The target is a putative polyhydroxyalkanoic acid system protein from Chromatiaceae. Its site combines a largely helical, hydrophobic patch with neighboring strands and loops that carry polar and basic residues.

Target sequence: MSRIHFTRRHRLGVDEARVRISEVAQRLEREFHVACRWQGNRLSFKRSGVSGRIDVGEDAVTLDVHLGLFLLPMRQTIANRIDDKLTHVLS

Starting antibody Fv: VH: EVQLVESGGGLVQPGGSLRLSCAASGFTLSEKAIHWVRQATGKGLEWVSGIFPSGLIIYPDSVKGRFTISRENAKNSLYLQMNSLRAGDTAVYYCARLVIIEESLSILFTVWGQGTTVTVSS VL: DIQMTQSPSTLSASVGDRVTITCRASQSIDIFVAWYQQKPGKAPKLLIYKASTLQSGVPSRFSGSGSGTEFTLTISSLQPDDFATYYCKQYDDTITFGQGTKVEIK

A model of the two together, with the target as the first chain:
């Protein structure tokens, strides 16, 4: 089973980071047809063969993604695309 | 010309074994995802197994433990070893190139062979 | 597993007719559906993916639509070359094909 997991630090505090991550959610929904949902400080998202979450903390966000069987070969591509969006909004 | 040619089909009794071959031409087989899809007479299509360029192999539960996919890069060929065959394995077996379109992550079978027929009958 | 159910199973039509084939998924699969055409004795051919995107080289009389659980393949004016069996395929969670719809001469 393939997973993508990483942490990105920020100096925004949880409230501002949530605002910035909500922008990521809107871009993911528009560009990739994912379904996004907040539960507290956790953003969950799902699309074809990809499900995951972003946990927003005071000084970091943590990404965890599960890939379906046929998308395992795309692991690095998917990881890079999500990381690019996170880096953009958290800078 | 990009081409896939299956062979090795035949008549076999339940419990028996067969080895199918898929020969590729016009491209390097190890650089593409190649999968087996079968079709029982008068029925729909069913994904059976596949190998990705990295060597990652995937099977559905219906054949796991009975079928083994492998490839021989020197011969530009893919194989499906089928053991413990059952009547329900009777089908035309195709090898097909699987493409994942990066932009949309669409998973598609784009190049197919002509198929080879496997009949499991007592 | 996501089940794909096609209707009708068999369809009789004449050249020039508008033909519509429906595929229903057992759960939402967004737009992650493809359509394949298979003529007797031949391997399947990809027609449409992402519910409505036409594959290169496929005639414009073919179109697809739908999202969620219900999808259609439409042939606007049936040609002699279009008498075949059509399969939908989902690729949202693994891969599952529908049972097929045979389009035959009336």
């Amino acid at each position: 089973m393939s997973r993508i997991h990483f942490t990105r630090r920020h100096r925004l505090g949880v409230d501002e980071a949530r605002v910035r991550i909500s922008e990521v959610a809107q871009r993911l929904e528009r560009e990739f047809h994912v379904a996004c949902r907040w539960q507290g400080n956790r953003l969950s998202f799902k699309r074809s063969g990809v499900s995951g979450r972003i946990d927003v903390g005071e000084d970091a966000v943590t990404l965890d993604v599960h890939l379906g069987l046929f998308l395992l070969p795309m692991r690095q591509t998917i990881a890079n695309r999500i990381d690019d969006k996170l880096t953009h909004v958290l800078s | 010309e990009v081409q896939l040619v299956e062979s090795g089909g035949g008549l076999v009794q339940p419990g028996g074994s067969l080895r199918l071959s898929c020969a590729a031409s016009g491209f390097t087989l190890s650089e593409k995802a190649i999968h087996w899809v079968r079709q029982a007479t008068g029925k729909g299509l069913e994904w059976v197994s596949g190998i990705f360029p990295s060597g990652l192999i995937i099977y559905p539960d219906s054949v796991k433990g009975r079928f083994t996919i492998s490839r021989e890069n020197a011969k530009n060929s893919l194989y499906l070893q089928m053991n413990s065959l059952r009547a329900g394995d009777t089908a035309v077996y195709y090898c097909a190139r699987l493409v994942i379109i990066e932009e949309s992550l669409s998973i598609l079978f784009t190049v197919w062979g002509q198929g080879t027929t496997v009949t499991v009958s007592s | 597993d996501i089940q794909m159910t096609q209707s009708p199973s068999t369809l009789s039509a004449s050249v020039g007719d508008r033909v519509t084939i429906t595929c229903r998924a057992s759960q939402s699969i967004d737009i992650f559906v493809a359509w394949y055409q298979q003529k007797p004795g031949k391997a399947p051919k990809l027609l449409i993916y992402k519910a409505s995107t036409l594959q290169s080289g496929v005639p414009s009389r073919f179109s697809g639509s739908g999202s969620g659980t219900e999808f259609t393949l439409t042939i606007s004016s049936l040609q002699p070359d279009d008498f075949a069996t059509y399969y939908c395929k989902q690729y949202d969670d693994t891969i599952t094909f529908g049972q097929g719809t045979k389009v035959e001469i009336k």

All structures and binding effects described here were computed, and none was measured. Numbering is sequential along each chain.

In the starting model, target F70 lay among heavy-chain H35, W47, I58, L98 and I107 and light-chain T94 and I95. CDR-H3 also reached target R47, L71, M74, T77, I78 and R81, while the light chain met target H33, R47, S48 and G49. Each variant was compared with its parent, the best design up to that point.

## Variant 1

Heavy-chain I100->D was strongly disfavored by the calculation. The CDR-H3 isoleucine had rested against target L71 and M74, and the variant could not be placed reliably. A carboxylate was probably costly beside these nonpolar side chains.

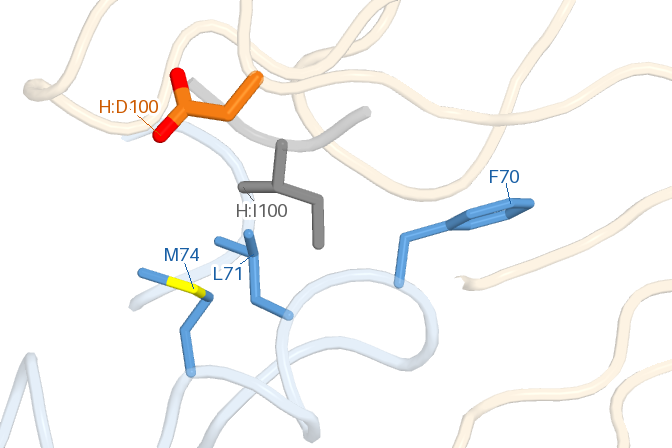
Heavy-chain I100->D laid onto the parent's pose, with the old side chain gray, the new one orange, and target F70, L71 and M74 blue. Only one of the repeated predictions is pictured each time, with dashes for its possible hydrogen bonds; the description keeps to bonds found in a majority of the models.

## Variant 2

Heavy-chain L98->Y came out far behind in the prediction. This CDR-H3 leucine had helped enclose target F70. No dependable complex emerged, but tyrosine may have been too bulky or polar for the space.

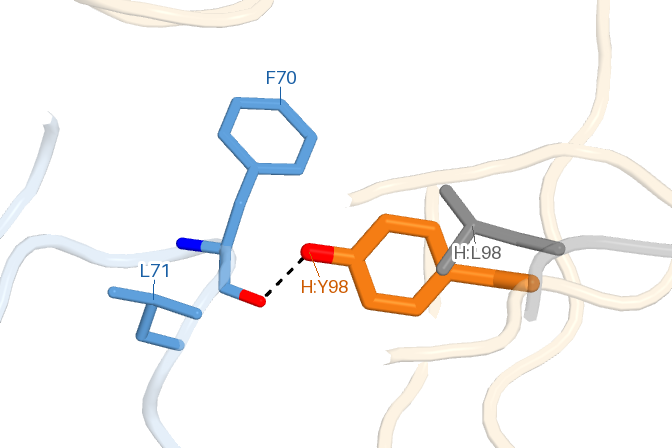
Heavy-chain L98->Y beside target F70 and L71.

## Variant 3

Heavy-chain L98->R/L105->G was predicted to be severely damaging. In CDR-H3, L98 had contacted target F70, and L105 had lain against target R47, L71 and I78. The new binding mode was uncertain. Either introducing a charge or removing a side chain could have disrupted the hydrophobic packing.

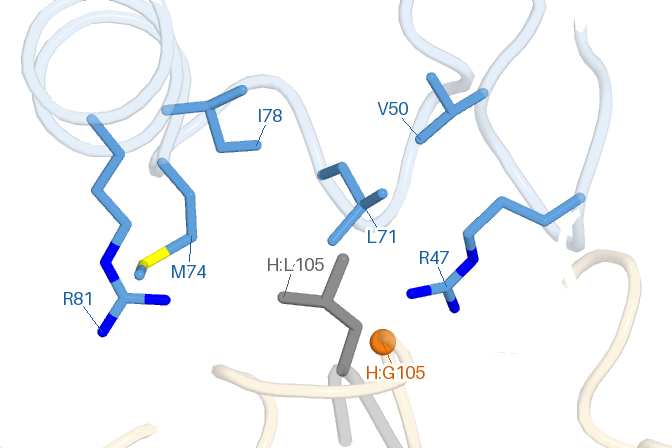
Heavy-chain L105->G with target R47, V50, L71, M74, I78 and R81.

## Variant 4

Light-chain F32->M was predicted to be tolerated, with essentially no change. In CDR-L1, methionine kept the ring's contact with target S48 but not R47, while heavy-chain E102 gained a salt bridge to target R81. The ring seemed dispensable, although the starting design remained the parent.

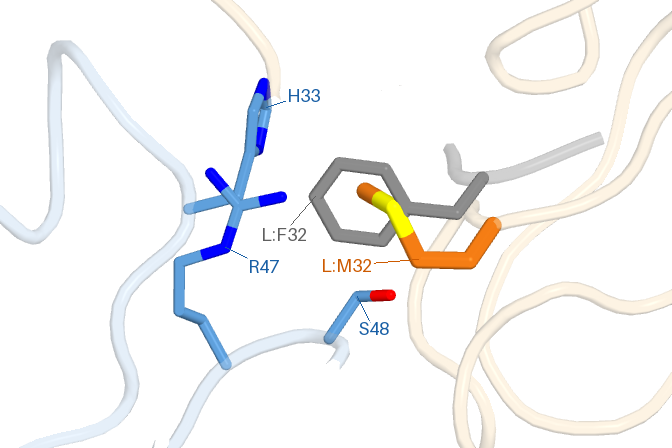
Light-chain F32->M near target H33, R47 and S48.

## Variant 5

Light-chain Y91->N was favored by the calculation and carried forward. The CDR-L3 tyrosine had only grazed target S48, whereas asparagine made a backbone hydrogen bond to it. Light-chain D92 lost its packing against S48 but added a hydrogen bond to the target G49 backbone, and light-chain D93 paired backbones with target L69. Heavy-chain E102 traded contact with target T77 for a salt bridge to R81. The smaller residue may have let CDR-L3 settle more favorably.

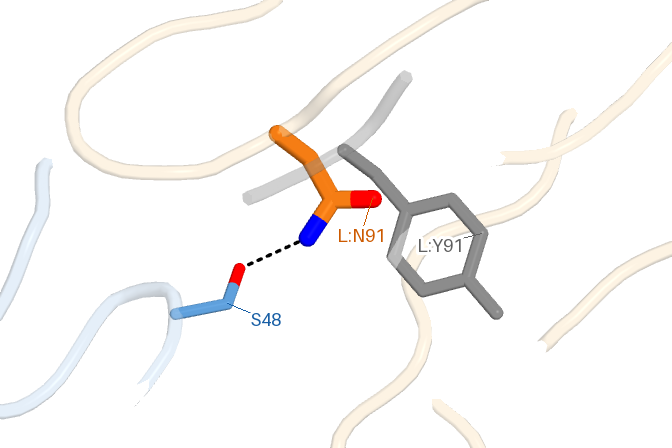
Light-chain Y91->N next to target S48.

## Variant 6

With heavy-chain L105->W/light-chain F32->D, predicted affinity was much lower. Tryptophan retained leucine's partners and added target V50 and M74. Aspartate gave up contact with target H33 but formed a salt bridge to R47 and a hydrogen bond to S48. These apparently useful contacts did not explain the result, though the large indole may have strained the fit.

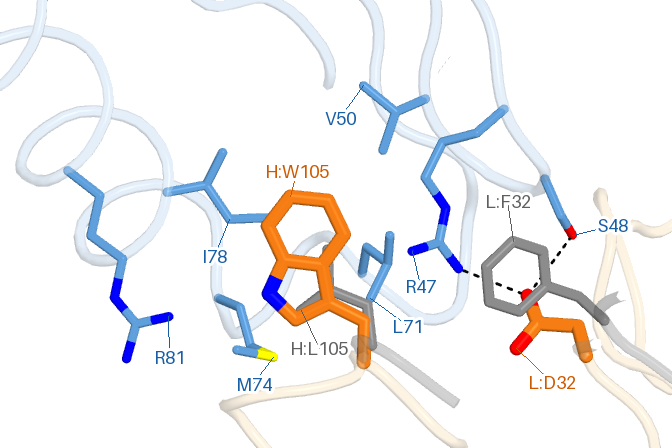
Heavy-chain L105->W/light-chain F32->D among target R47, S48, V50, L71, M74 and I78.

## Variant 7

Light-chain F32->N/T94->Y came out behind in the prediction. Asparagine hydrogen-bonded to target R47 and stayed against S48, but lost H33. In CDR-L3, threonine had skimmed target L69 and F70, and tyrosine skimmed only F70. The backbone bond from light-chain D93 to target L69 also disappeared, suggesting a disturbed loop, but neither edit was tested alone.

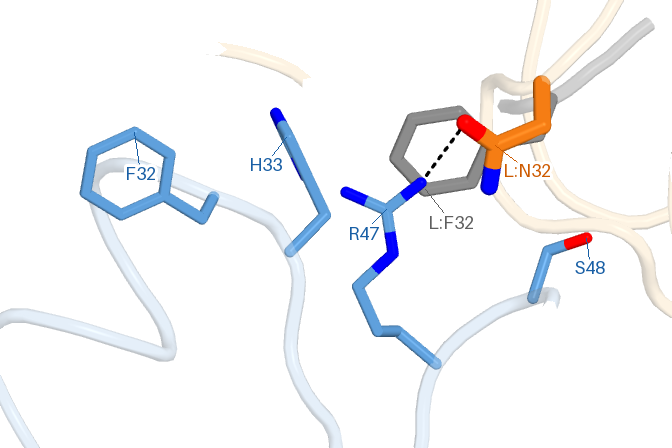
Light-chain F32->N with the target's own F32, H33, R47 and S48.

## Variant 8

Heavy-chain Y59->K/S104->G was disfavored by the calculation. Position 59 in CDR-H2 stayed marginal to target L69, and position 104 kept its backbone bond to target R47. Heavy-chain E103 gained a similar bond, but heavy-chain I100, E102 and L105 lost interactions with target M74, R81 and L71, respectively. Glycine may have loosened CDR-H3.

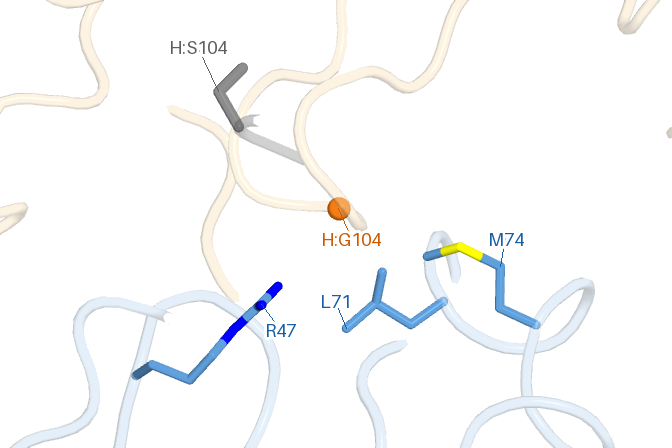
Heavy-chain S104->G near target R47, L71 and M74, with the parent laid onto the new pose.

## Variant 9

Heavy-chain I58->Q/I100->L was predicted to be highly damaging. I58 in CDR-H2 had covered target L69 and F70, and I100 had met target L71 and M74. The variant had no trustworthy placement. Added polarity at 58, altered branching at 100, or both may have spoiled the fit.

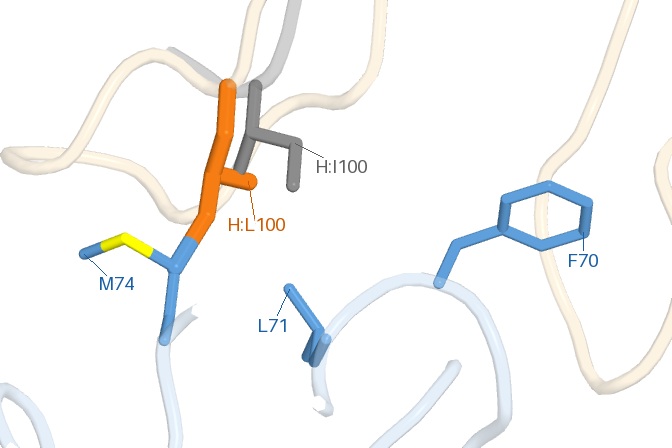
Heavy-chain I100->L beside target F70, L71 and M74.

## Variant 10

For heavy-chain F52->M/light-chain I31->D, predicted affinity was far lower. The CDR-H2 phenylalanine had pressed against target F70 and P73, and the CDR-L1 isoleucine against target H33. The new complex was too uncertain to interpret, but losing either nonpolar contact could have mattered.

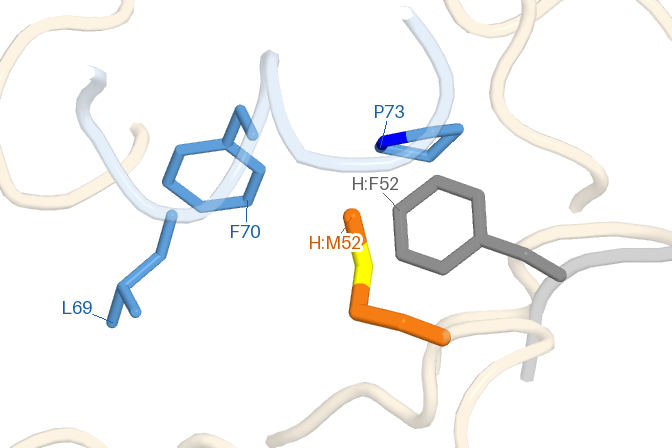
Heavy-chain F52->M with target L69, F70 and P73.

## Variant 11

Heavy-chain S104->F/light-chain D92->L was disfavored by the calculation. Phenylalanine preserved the backbone bond to target R47 and reached H33. Leucine replaced a hydrogen bond to target G49 with packing against S48. Light-chain D30 and D93 lost interactions with target H33 and L69, respectively, as did heavy-chain I107 with target L71. The added hydrophobic surface apparently failed to compensate.

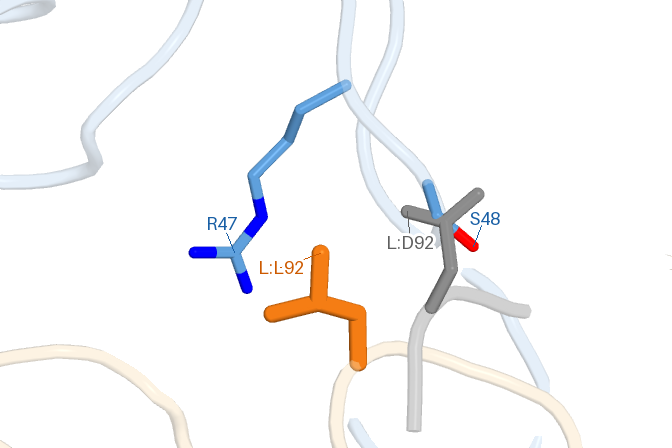
Light-chain D92->L near target R47 and S48, with the parent laid onto the new pose.

## Variant 12

Light-chain N91->Y/D93->L came out far behind in the prediction. The restored tyrosine lost the backbone bond to target S48, and leucine leaned on target G49 instead of bonding to L69. Light-chain D92 regained contact with target S48, while heavy-chain L105 left target I78. Undoing the earlier gain probably explained part of the drop, and the leucine may have added to it.

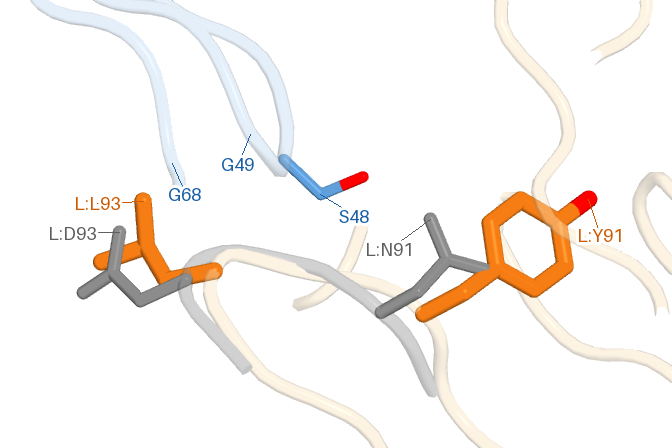
Light-chain N91->Y/D93->L beside target S48, G49 and G68.

## Variant 13

Heavy-chain I58->T/I107->T was predicted to be damaging. T58 held target L69 but lost F70, and T107 in CDR-H3 only brushed F70 and L71, where isoleucine had packed. Other CDR-H3 residues gained contacts, while heavy-chain L56 lost target P73 and light-chain D30 lost target H33. The smaller, more polar threonines likely left F70 less well enclosed.

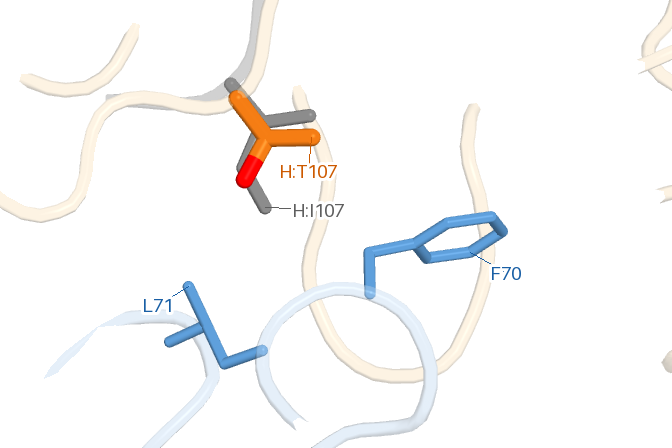
Heavy-chain I107->T with target F70 and L71.

## Variant 14

With heavy-chain L105->I, predicted affinity was lower. Isoleucine stayed against target R47 and L71 and added a backbone bond to R47, but no longer reached I78. Heavy-chain I107 also lost target L71. Because the two side chains are isomers, shape seemed to matter here beyond hydrophobicity.

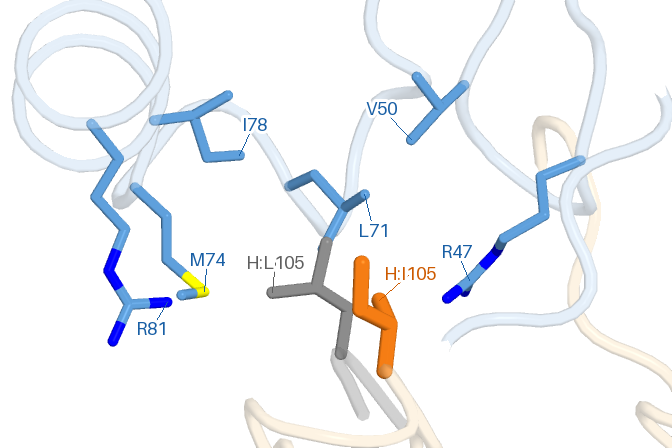
Heavy-chain L105->I among target R47, V50, L71, M74, I78 and R81.

## Variant 15

Heavy-chain I34->M/I107->V came out ahead in the prediction, and both edits joined the parent. Position 34 in CDR-H1 had no consistent target contact before or after. Valine kept target F70 but gave up L71. The contacts did not explain the gain, which may have arisen from packing within the antibody.

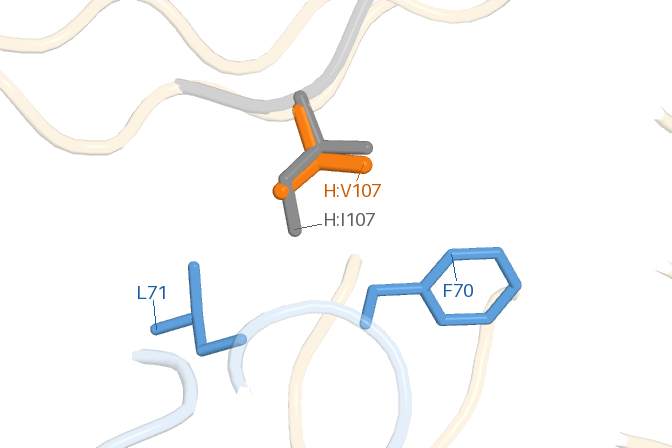
Heavy-chain I107->V beside target F70 and L71.

## Variant 16

Light-chain I29->M/F32->D was favored by the calculation, and both edits were kept. Position 29 in CDR-L1 remained peripheral to target S48. Aspartate exchanged the ring's packing against target H33 and R47 for a salt bridge to R47, still touching S48. Light-chain D30 gained contact with R47 and hydrogen bonds to S48, although light-chain N91 lost its bond there.

Charge complementarity plausibly helped, but the edits were not separated. The same aspartate appeared in variant 6, which pointed to tryptophan as the likelier liability there, though the backgrounds differed.

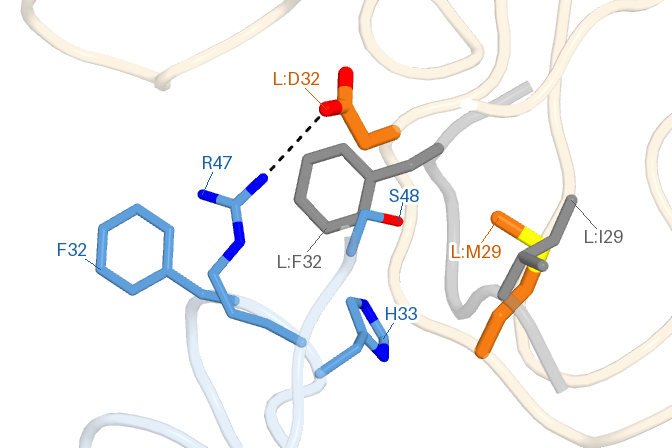
Light-chain I29->M/F32->D with target F32, H33, R47 and S48.

## The resulting design

Variant 16 was the best overall, with predicted affinity far higher than the start. It carried heavy-chain I34->M/I107->V and light-chain I29->M/F32->D/Y91->N.

Final sequence: VH: EVQLVESGGGLVQPGGSLRLSCAASGFTLSEKAMHWVRQATGKGLEWVSGIFPSGLIIYPDSVKGRFTISRENAKNSLYLQMNSLRAGDTAVYYCARLVIIEESLSVLFTVWGQGTTVTVSS VL: DIQMTQSPSTLSASVGDRVTITCRASQSMDIDVAWYQQKPGKAPKLLIYKASTLQSGVPSRFSGSGSGTEFTLTISSLQPDDFATYYCKQNDDTITFGQGTKVEIK

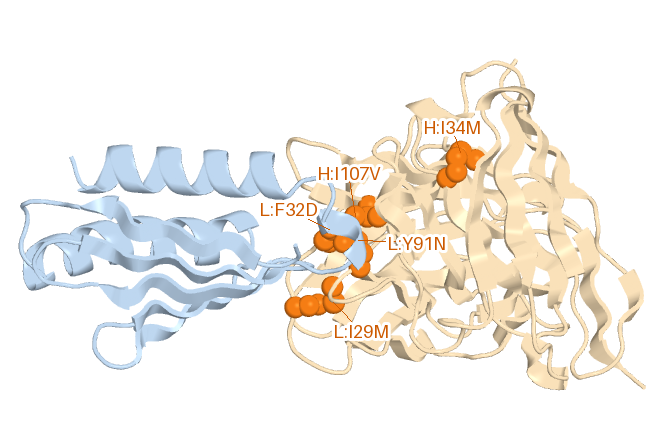
The final complex, with the target pale blue, the binder pale orange, and side chains that differ from the start as orange spheres.

The predictions favored a close-fitting, largely nonpolar enclosure for target F70, built from heavy-chain H35, W47, F52, I58, L98 and V107 and light-chain I95. Beside it, they preferred heavy-chain I100 against target M74 and leucine at heavy-chain 105 against target L71 and I78.

Along the polar edge, they favored an acidic light-chain surface, with asparagine over tyrosine at 91. Light-chain D30 and D32 paired with target R47, D92 met target K46 and G49, and the D93 backbone bonded to target L69.

The calculation disfavored variants that put charged or polar residues against the hydrophobic patch, reshaped heavy-chain L105, replaced heavy-chain S104, or swapped light-chain D92 or D93 for leucine. Many of these cautions rested on paired edits, and added contacts alone were a poor guide to predicted affinity.